# Antibody Fv design against a Rhodospirillaceae MarR family transcriptional regulator

Target sequence: MPPPLPTTPVPALVLPQQRLLLQLVAMSGDIAVTHTAPSSILWRTLDECVAQRWVDRTEISPGVYKVTLRPRGRAIARAEEAGAPPGADT

Starting Fv, with heavy and light chains each numbered sequentially: VH: QVQLVQSGAEVKKPGSSVKVSCKASGGSLSNLVVSWVRQAPGQGLEWMGGILPLYGKTNYAQKFQGRVTITADESTSTAYMELSSLRSEDTAVYYCARLPEKEEGSDRSVWGKGTTVTVSS VL: QSVLTQPPSVSAAPGQKVTISCSGSSSNIGLNYVSWYQQLPGTAPKLLIYDDNKRPSGIPDRFSGSKSGTSATLGITGLQTGDEADYYCGTDDASLPYGQVFGGGTKLTVL

The predicted pose of the binder on its target:
């Protein structure tokens, strides 16, 4: 029998551009994005966050998507915010 | 309307490998995670692993790490799951599925019909 | 042993209401939306509820979901004999990128 798995989850790696996107949505509220070239860095970052189920991406008109945080994505944005230097409170 | 079409039932001997296919019909795999979930007879659902085909990113449940390999071929819209070193307790129905994501709504959360793999000597 | 805890079985008469519980932890139900699946005998699971309480197209409103803290509940009213099935909760966990952890399943018998 293999040893039991650890009871504490291993934190998922969050890339800088992913964290920035999550923080933007947390600070600004829902954002709207348009579909750009499929290989753009923005769209790849969004694809990855959607795949991790950190955000929802909903088409609100042809080629335009609303991005909203899911609870896990909000927790990620807040964890980095808590560890960063104090910024302007807006 | 997307459907996931899986390969047919397999009977295997202990120690061998099985490779199950999952083809998307009526759509593409490339921008959504494809998961593999198995269910032993009379048992519950167990997530084995998944792949984000557009970027080739995979993750596996710890229980299957080292024995499972998940791949995808975007040109044929087909994902594959290979399980090696089969044991009798690997006898199960193996499903491919897209688990719930709000991006495309619940109607793109779909399960294949399952592939029965029987491991016996 | 399932990560999420469900009762192994529930039963009620036709026309009645039943609830099925799903208990987890802060790393799964507490931080993530819950889905519910119906599995009729010999078939693949079918999504009943996503995002804690939303119904996919084609699921009647007698199926409902709710969540409080680290527990989720599936409610079924107006029970029909066709509701006899196994029911699973599922949700993300920080340890399973791309995947879900599942409950052990609840067998619903309509008597």
């Amino acid at each position: 029998m293999p040893p039991p798995l650890p009871t504490t989850p291993v934190p998922a790696l969050v890339l800088p551009q992913q964290r920035l996107l999550l923080q933007l949505v947390a600070m600004s509220g829902d954002i709207a994005v348009t579909h750009t070239a499929p290989s753009s860095i923005l769209w790849r970052t969004l694809d990855e966050c959607v795949a991790q189920r950190w955000v929802d991406r909903t088409e609100i008109s042809p080629g335009v998507y609303k991005v909203t945080l899911r609870p896990r994505g909000r927790a990620i944005a807040r964890a980095e915010e808590a560890g960063a230097p104090p910024g302007a409170d807006t | 309307q997307v459907q996931l079409v899986q390969s047919g039932a397999e009977v295997k001997k202990p120690g061998s490998s099985v490779k199950v296919s999952c083809k998307a019909s009526g759509g593409s795999l490339s921008n959504l995670v494809v998961s593999w979930v198995r269910q032993a007879p009379g048992q519950g659902l167990e997530w084995m692993g998944g792949i984000l085909p557009l970027y080739g990113k995979t993750n596996y449940a710890q229980k299957f790490q080292g024995r499972v390999t998940i791949t995808a071929d975007e040109s044929t819209s087909t994902a594959y799951m290979e399980l090696s070193s089969l044991r009798s307790e690997d006898t199960a129905v193996y499903y491919c599925a897209r688990l719930p994501e709000k991006e495309e709504g619940s109607d793109r959360s779909v399960w294949g019909k399952g592939t029965t793999v029987t491991v016996s000597s | 042993q399932s990560v999420l805890t469900q009762p192994p079985s529930v039963s009620a008469a036709p026309g009645q209401k039943v609830t099925i519980s799903c208990s987890g932890s802060s790393s799964n139900i507490g931080l993530n939306y819950v889905s519910w699946y119906q599995q009729l005998p010999g078939t693949a699971p079918k999504l009943l509820i996503y995002d804690d309480n939303k119904r996919p197209s084609g699921i009647p409103d007698r199926f409902s979901g709710s969540k409080s803290g680290t527990s989720a509940t599936l409610g079924i009213t107006g029970l029909q004999t066709g509701d006899e099935a196994d029911y699973y909760c599922g949700t993300d966990d920080a340890s399973l990128p791309y995947g879900q952890v599942f409950g052990g399943g609840t067998k619903l018998t309509v008597l």

Every structure and binding effect described here is a computational prediction, not a measurement.

## CDR-H2 and the target helix

Step 1 mutates heavy Leu52 to Phe, and binding is likely to be better. Leucine rests against target Ala51, while phenylalanine reaches both Ala51 and Asp47. Nearby heavy Leu54 also comes into contact with Asp47. The broad ring probably covers this helical face more fully, helped by the room that a small alanine leaves. Phe52 is carried forward.

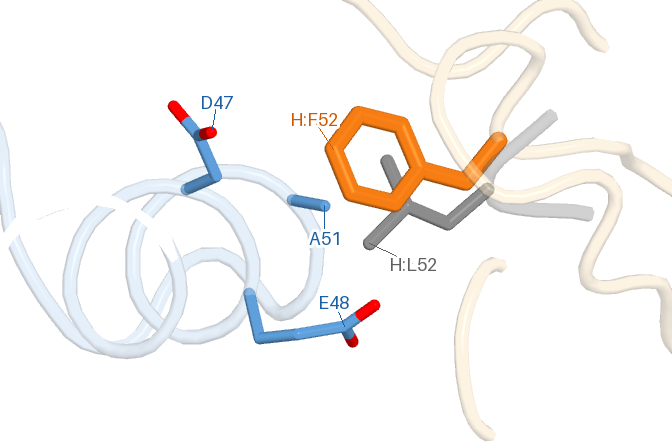
Heavy Leu52 to Phe beside target Asp47, Glu48 and Ala51, with the old side chain gray, the new one orange and the target's residues blue. Here and below, any dashes link polar atoms that lie close in one sampled model; only those that persist from model to model count as bonds in the text.

## CDR-H3 and the light chain around target Arg53 and Arg72

Step 2 pairs heavy Glu101 to Arg with light Pro97 to Ala. The prediction is greatly impaired binding. Glu101 only grazes target Arg53, as Pro97 does target Ala12 and Gln52, yet the variant cannot be placed reliably. Arginine may repel Arg53, or losing proline may loosen CDR-L3, but the two effects cannot be separated. Neither mutation is kept.

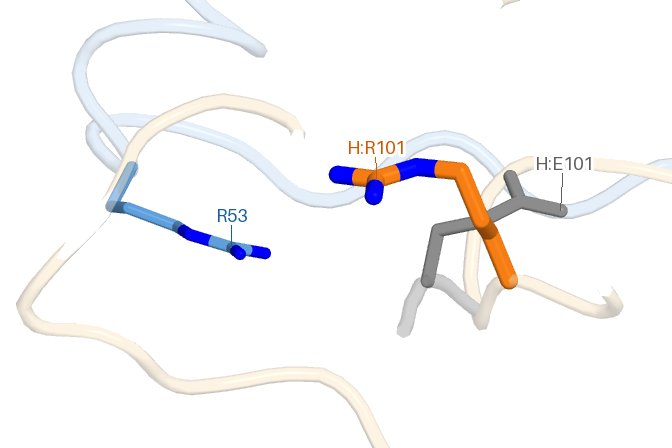
Heavy Glu101 to Arg beside target Arg53.

Step 3 evaluates light Tyr98 to His, which is predicted to bind far more weakly than the best design so far. Tyrosine hydrogen bonds to target Glu48 and lies against Ala51. With histidine, no dependable pose emerges. The smaller, more polar ring may be unable to span both residues, and Tyr98 stays.

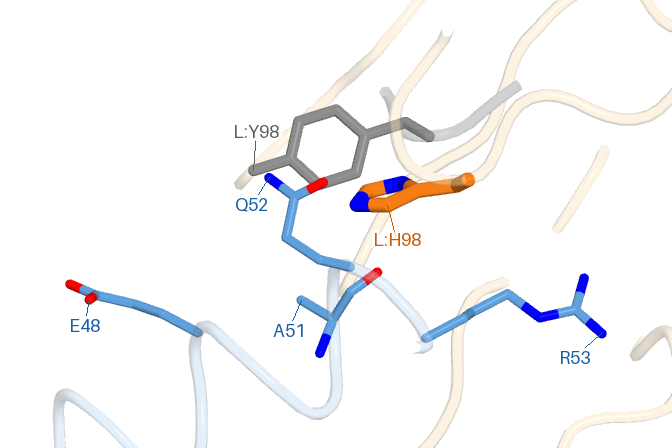
Light Tyr98 to His with target Glu48, Ala51, Gln52 and Arg53.

If light Asp93 to Val is made, as in step 4, binding is likely to be much poorer. Neither side chain touches the target consistently. The only other difference is that heavy Glu104 no longer sits near the like charge of target Glu59, so the contacts do not explain the loss. Asp93, which may help shape CDR-L3, is retained.

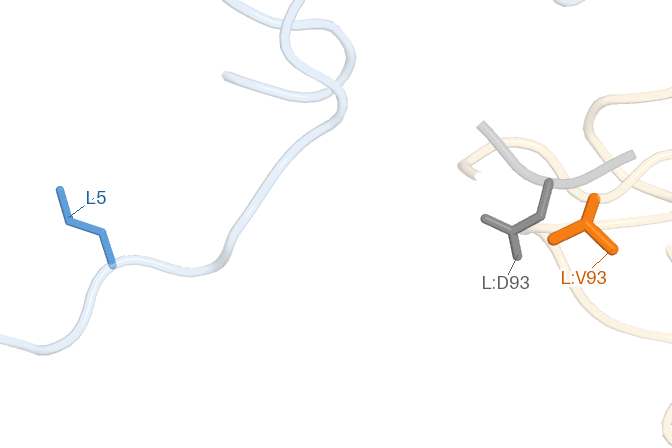
Light Asp93 to Val with target Leu5.

For step 5, light Asn32 to Trp, the model gives sharply impaired binding. Asparagine just brushes target Pro71 and Arg72, and the tryptophan variant has no trustworthy pose. A residue with little contact may still have little space, and the bulky indole probably crowds this spot. The mutation is dropped.

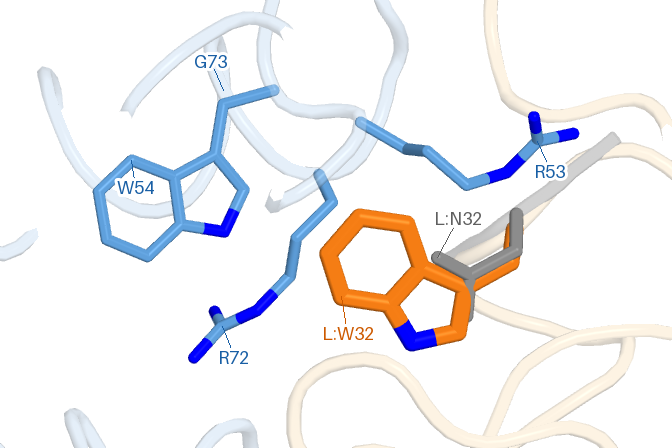
Light Asn32 to Trp, laid onto the earlier design's pose, with target Arg53, Trp54, Arg72 and Gly73.

Step 6 tests light Tyr98 to Trp, and computed binding is far weaker. Tyrosine's contacts with target Glu48 and Ala51 again give way to an uncertain pose. Tryptophan is larger and carries its hydrogen bond donor elsewhere, so aromatic character alone seems insufficient. Tyr98 remains.

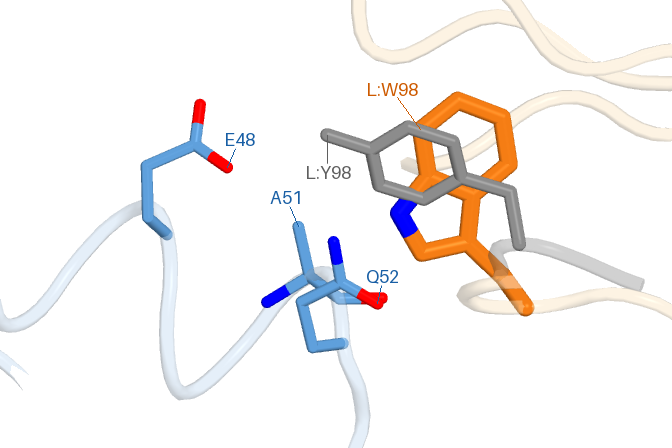
Light Tyr98 to Trp, laid onto the earlier design's pose, with target Glu48, Ala51 and Gln52.

## The CDR-H2 tip near target Asp47

With heavy Tyr55 to Ser in step 7, binding is expected to be much poorer. Tyrosine lies across target Arg44, Asp47 and Glu48 and hydrogen bonds to Asp47, whereas serine holds no lasting contact. The binder shifts, and heavy Lys57 loses its salt bridge to target Glu48. A hydroxyl apparently needs the ring's reach and surface to be useful here, so Tyr55 stays.

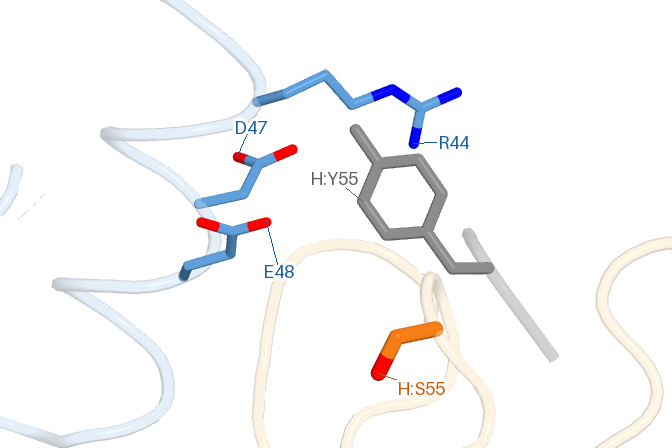
Heavy Tyr55 to Ser with target Arg44, Asp47 and Glu48.

## The light chain and CDR-H3 from target Val50 to Arg72

Step 8 combines light Asn32 to Asp with light Asp93 to Pro, and the model reports impaired binding. Asp32 turns a marginal contact into packing and a salt bridge with target Arg72, while Pro93 makes no stable contact. The pose moves: heavy Lys102 pairs with target Asp56 and light Pro97 meets target Ala12, but heavy Lys57 loses target Glu48. The new contacts evidently do not compensate, though neither mutation can be blamed alone. Both are discarded.

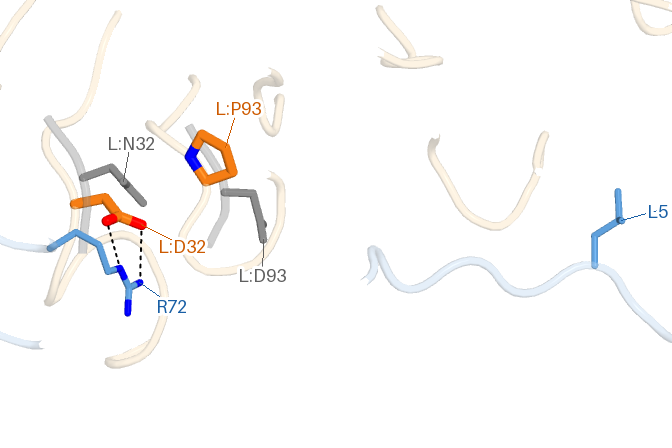
Light Asn32 to Asp and Asp93 to Pro with target Leu5 and Arg72.

Step 9 evaluates light Asp92 to Ala, which is predicted to bind far more weakly. Aspartate sits against target Arg53 and forms a salt bridge with it. Alanine cannot supply that charge, and the complex no longer settles into a credible pose. This suggests that the ion pair anchors CDR-L3, and Asp92 is preserved.

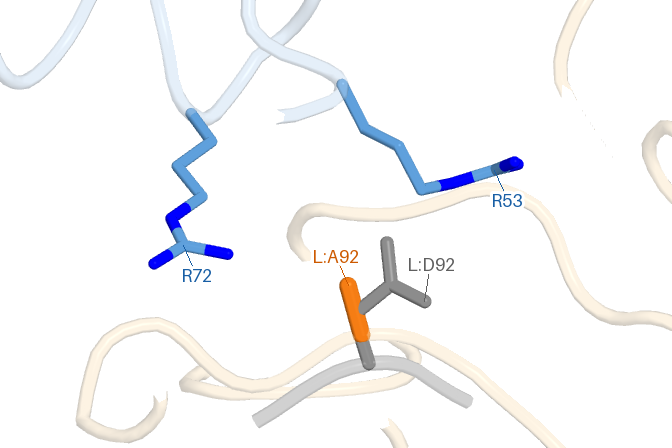
Light Asp92 to Ala with target Arg53 and Arg72.

If heavy Glu101 to Gln and light Leu31 to Val are made together, in step 10, binding is likely to improve. Glutamate scarcely reaches target Arg53, but glutamine packs against Arg53 and Val50 and hydrogen bonds to the backbone of target Val50 and Val55. Unlike a carboxylate, its amide can donate to backbone carbonyls. Light Val31 gives up leucine's packing on target Arg72 but keeps the backbone hydrogen bond to it. Glutamine is the plausible contributor, although this pairing cannot establish that. Both mutations are carried forward.

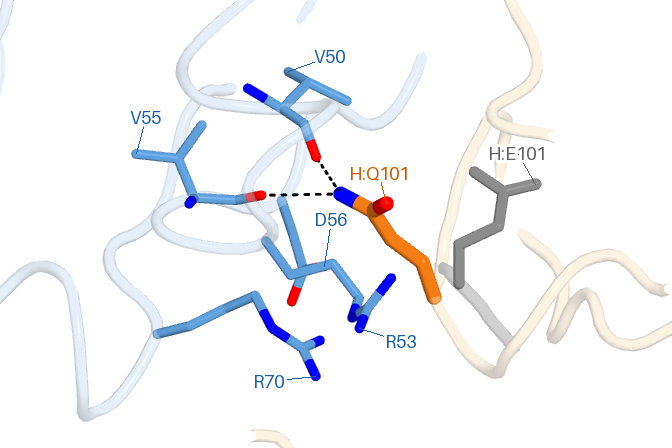
Heavy Glu101 to Gln with target Val50, Arg53, Val55, Asp56 and Arg70.

For step 11, light Ser95 to Thr with light Tyr98 to Phe, predicted binding is essentially unaltered. Thr95 loses serine's faint contact with target Thr8 and Val10. Phe98 still covers target Ala51 and Gln52 but loses the hydrogen bonds to Glu48 and Arg53. Heavy Pro100 replaces light Gly99 as a backbone partner for Arg53, and light Val31 gains packing on target Arg72. These exchanges may balance out, and the pair is not adopted.

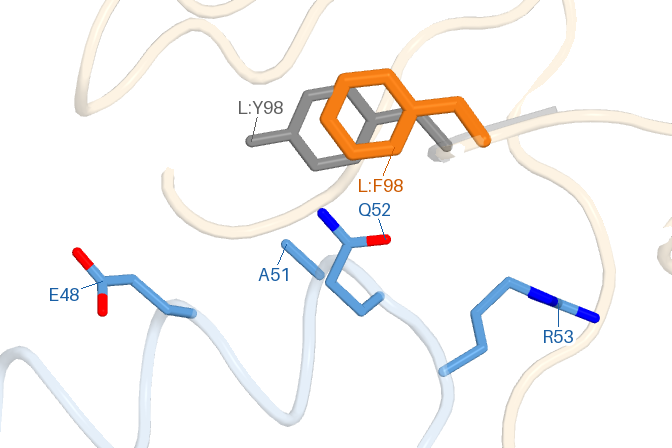
Light Tyr98 to Phe with target Glu48, Ala51, Gln52 and Arg53.

Step 12 tests light Asn32 to Asp with light Asp51 to Glu, and modelled binding is far weaker than for the best design so far. Asp32 again pairs with target Arg72, and light Ser27 adds a backbone hydrogen bond there. However, Glu51 loses the salt bridge to target Arg70 while staying near the negative target Asp56, and heavy Gln101 slips off target Val50. The longer acid may be mispositioned, but Asp32, present in both this step and step 8, could also contribute. Neither is kept.

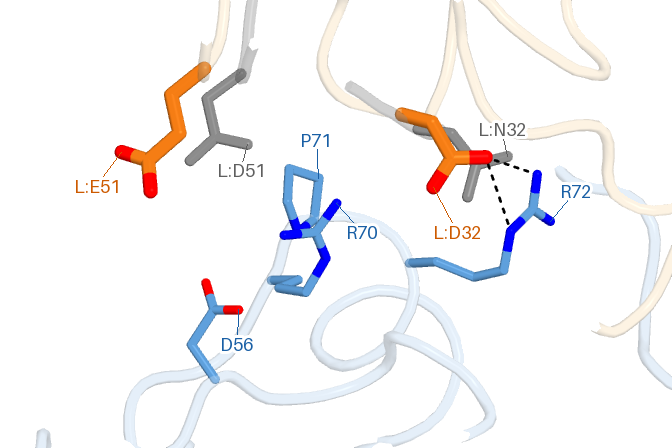
Light Asp51 to Glu and Asn32 to Asp with target Asp56, Arg70, Pro71 and Arg72.

With light Tyr33 to Asp in step 13, binding is likely to be much poorer. The tyrosine ring rests on target Arg70 and Pro71, while the aspartate variant yields no reliable pose. Although an acid could complement arginine, this site seems to need a broad surface against the proline and the arginine side chain. Tyr33 stays.

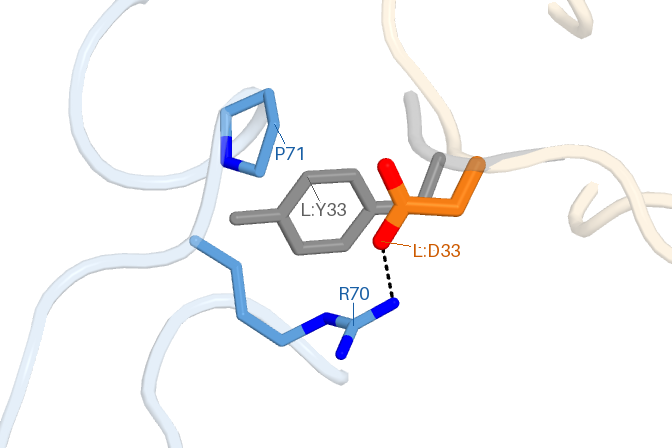
Light Tyr33 to Asp with target Arg70 and Pro71.

For step 14, heavy Lys102 to Glu, the model gives about the same binding. Both side chains pack against target Asp56, though glutamate brings a like charge close to it. Heavy Gln101 also loses its packing on target Val50 and its hydrogen bond to Val55. The contacts do not explain why this costs so little, but charge at this position appears secondary. Lys102 is retained.

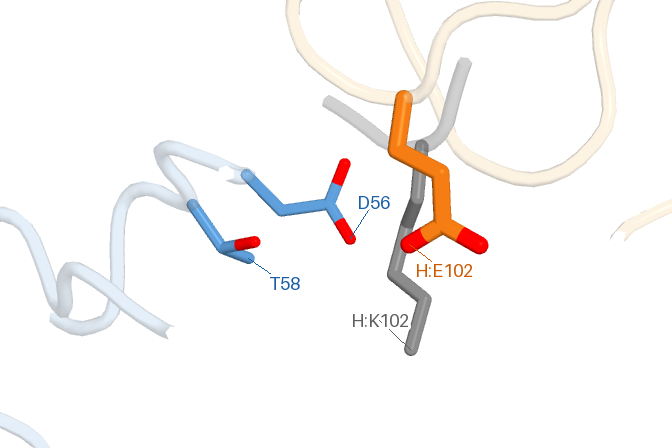
Heavy Lys102 to Glu with target Asp56 and Thr58.

Step 15 evaluates light Tyr98 to Phe alone, and it is predicted to bind far more weakly. As in step 11, the ring stays on target Ala51 and Gln52, the hydrogen bonds to Glu48 and Arg53 disappear, and heavy Pro100 takes over from light Gly99 at Arg53. This time light Val31 gains no packing on target Arg72. The hydroxyl probably matters, but its loss is tolerated alongside light Thr95, for reasons the contacts leave unclear. Tyr98 remains.

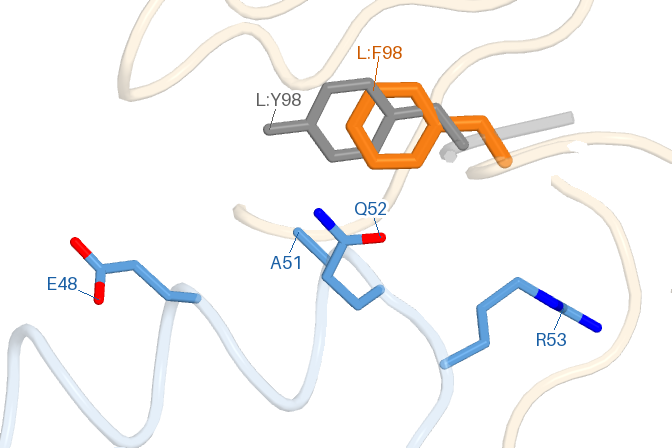
Light Tyr98 to Phe alone, with target Glu48, Ala51, Gln52 and Arg53.

## The target's N-terminal loop

If heavy Lys57 to Tyr is made, in step 16, binding is likely to be better. Lysine by now makes only a glancing contact with target Glu48. Tyrosine packs against target Thr8, Val10, Pro11 and Glu48 and hydrogen bonds to Arg44 and Glu48. The pose shifts, heavy Gly56 and Thr58 form backbone hydrogen bonds with target Thr8, and Thr58 touches target Thr7. The ring appears to bridge the helix and the N-terminal loop, bringing that loop alongside CDR-H2. Tyr57 is carried forward.

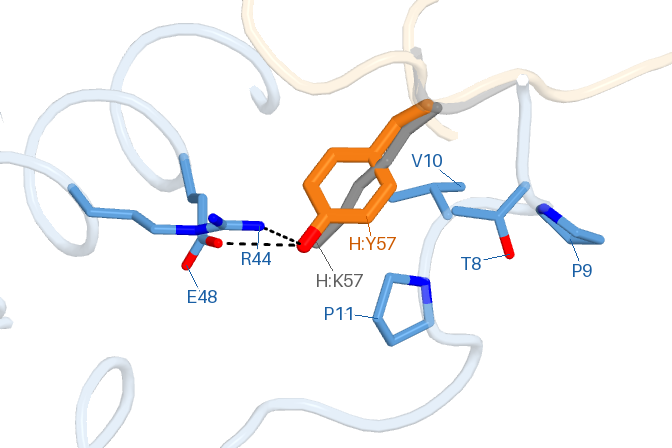
Heavy Lys57 to Tyr, with the old binder laid onto the new pose, among target Thr8, Pro9, Val10, Pro11, Arg44 and Glu48.

For step 17, light Pro97 to Arg, the prediction is impaired binding. Proline sits against target Val10, whereas arginine lies against Gln52. The binder shifts, heavy Tyr57 loses target Val10 and Pro11, and heavy Gly56 loses its bond to target Thr8. A compact, rigid proline probably supports this nonpolar patch better than a long, charged side chain. Pro97 stays.

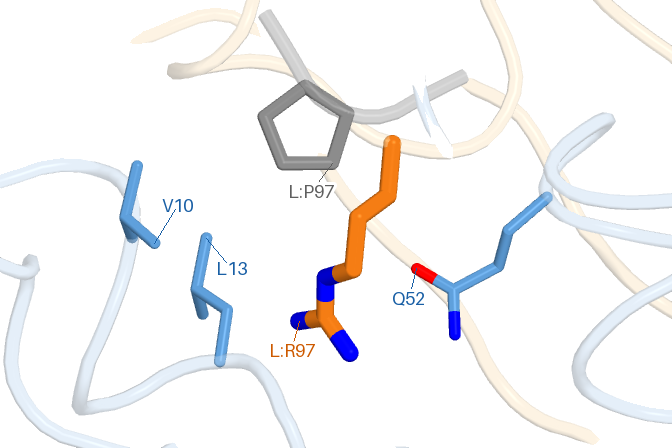
Light Pro97 to Arg with target Val10, Leu13 and Gln52.

## The resulting interface

The best design overall comes from step 16 and carries heavy Leu52 to Phe, Lys57 to Tyr and Glu101 to Gln, plus light Leu31 to Val. It is predicted to bind far better than the start, with a confidently modelled interface.

Final sequence: VH: QVQLVQSGAEVKKPGSSVKVSCKASGGSLSNLVVSWVRQAPGQGLEWMGGIFPLYGYTNYAQKFQGRVTITADESTSTAYMELSSLRSEDTAVYYCARLPQKEEGSDRSVWGKGTTVTVSS VL: QSVLTQPPSVSAAPGQKVTISCSGSSSNIGVNYVSWYQQLPGTAPKLLIYDDNKRPSGIPDRFSGSKSGTSATLGITGLQTGDEADYYCGTDDASLPYGQVFGGGTKLTVL

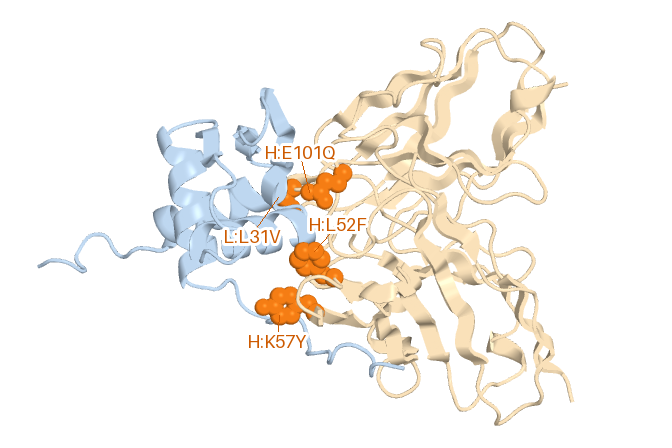
The whole final complex, with the target pale blue, the binder pale orange and side chains that differ from the start as orange spheres.

The predictions favor aromatic coverage of the target helix from Arg44 to Ala51, using heavy Phe52, Tyr55 and Tyr57. Heavy Tyr57 and light Pro97 also give the target's N-terminal loop a nonpolar surface, while the CDR-H2 backbone pairs with it.

Around target Arg53, they favor an acid at light 92 and tyrosine at light 98. A neutral amide at heavy 101 suits the nearby target backbone, though it is tested only with light Val31. Target Arg70 and Pro71 are best served by the ring of light Tyr33 and probably the short acid of light Asp51. Heavy 102 tolerates either charge.

The predictions argue against replacing the interface tyrosines with small polar residues, or placing tryptophan at light 32 or 98 or arginine at light 97. They also favor keeping light Asp93 despite its lack of steady contact, and caution against trading existing contacts for a new salt bridge to target Arg72.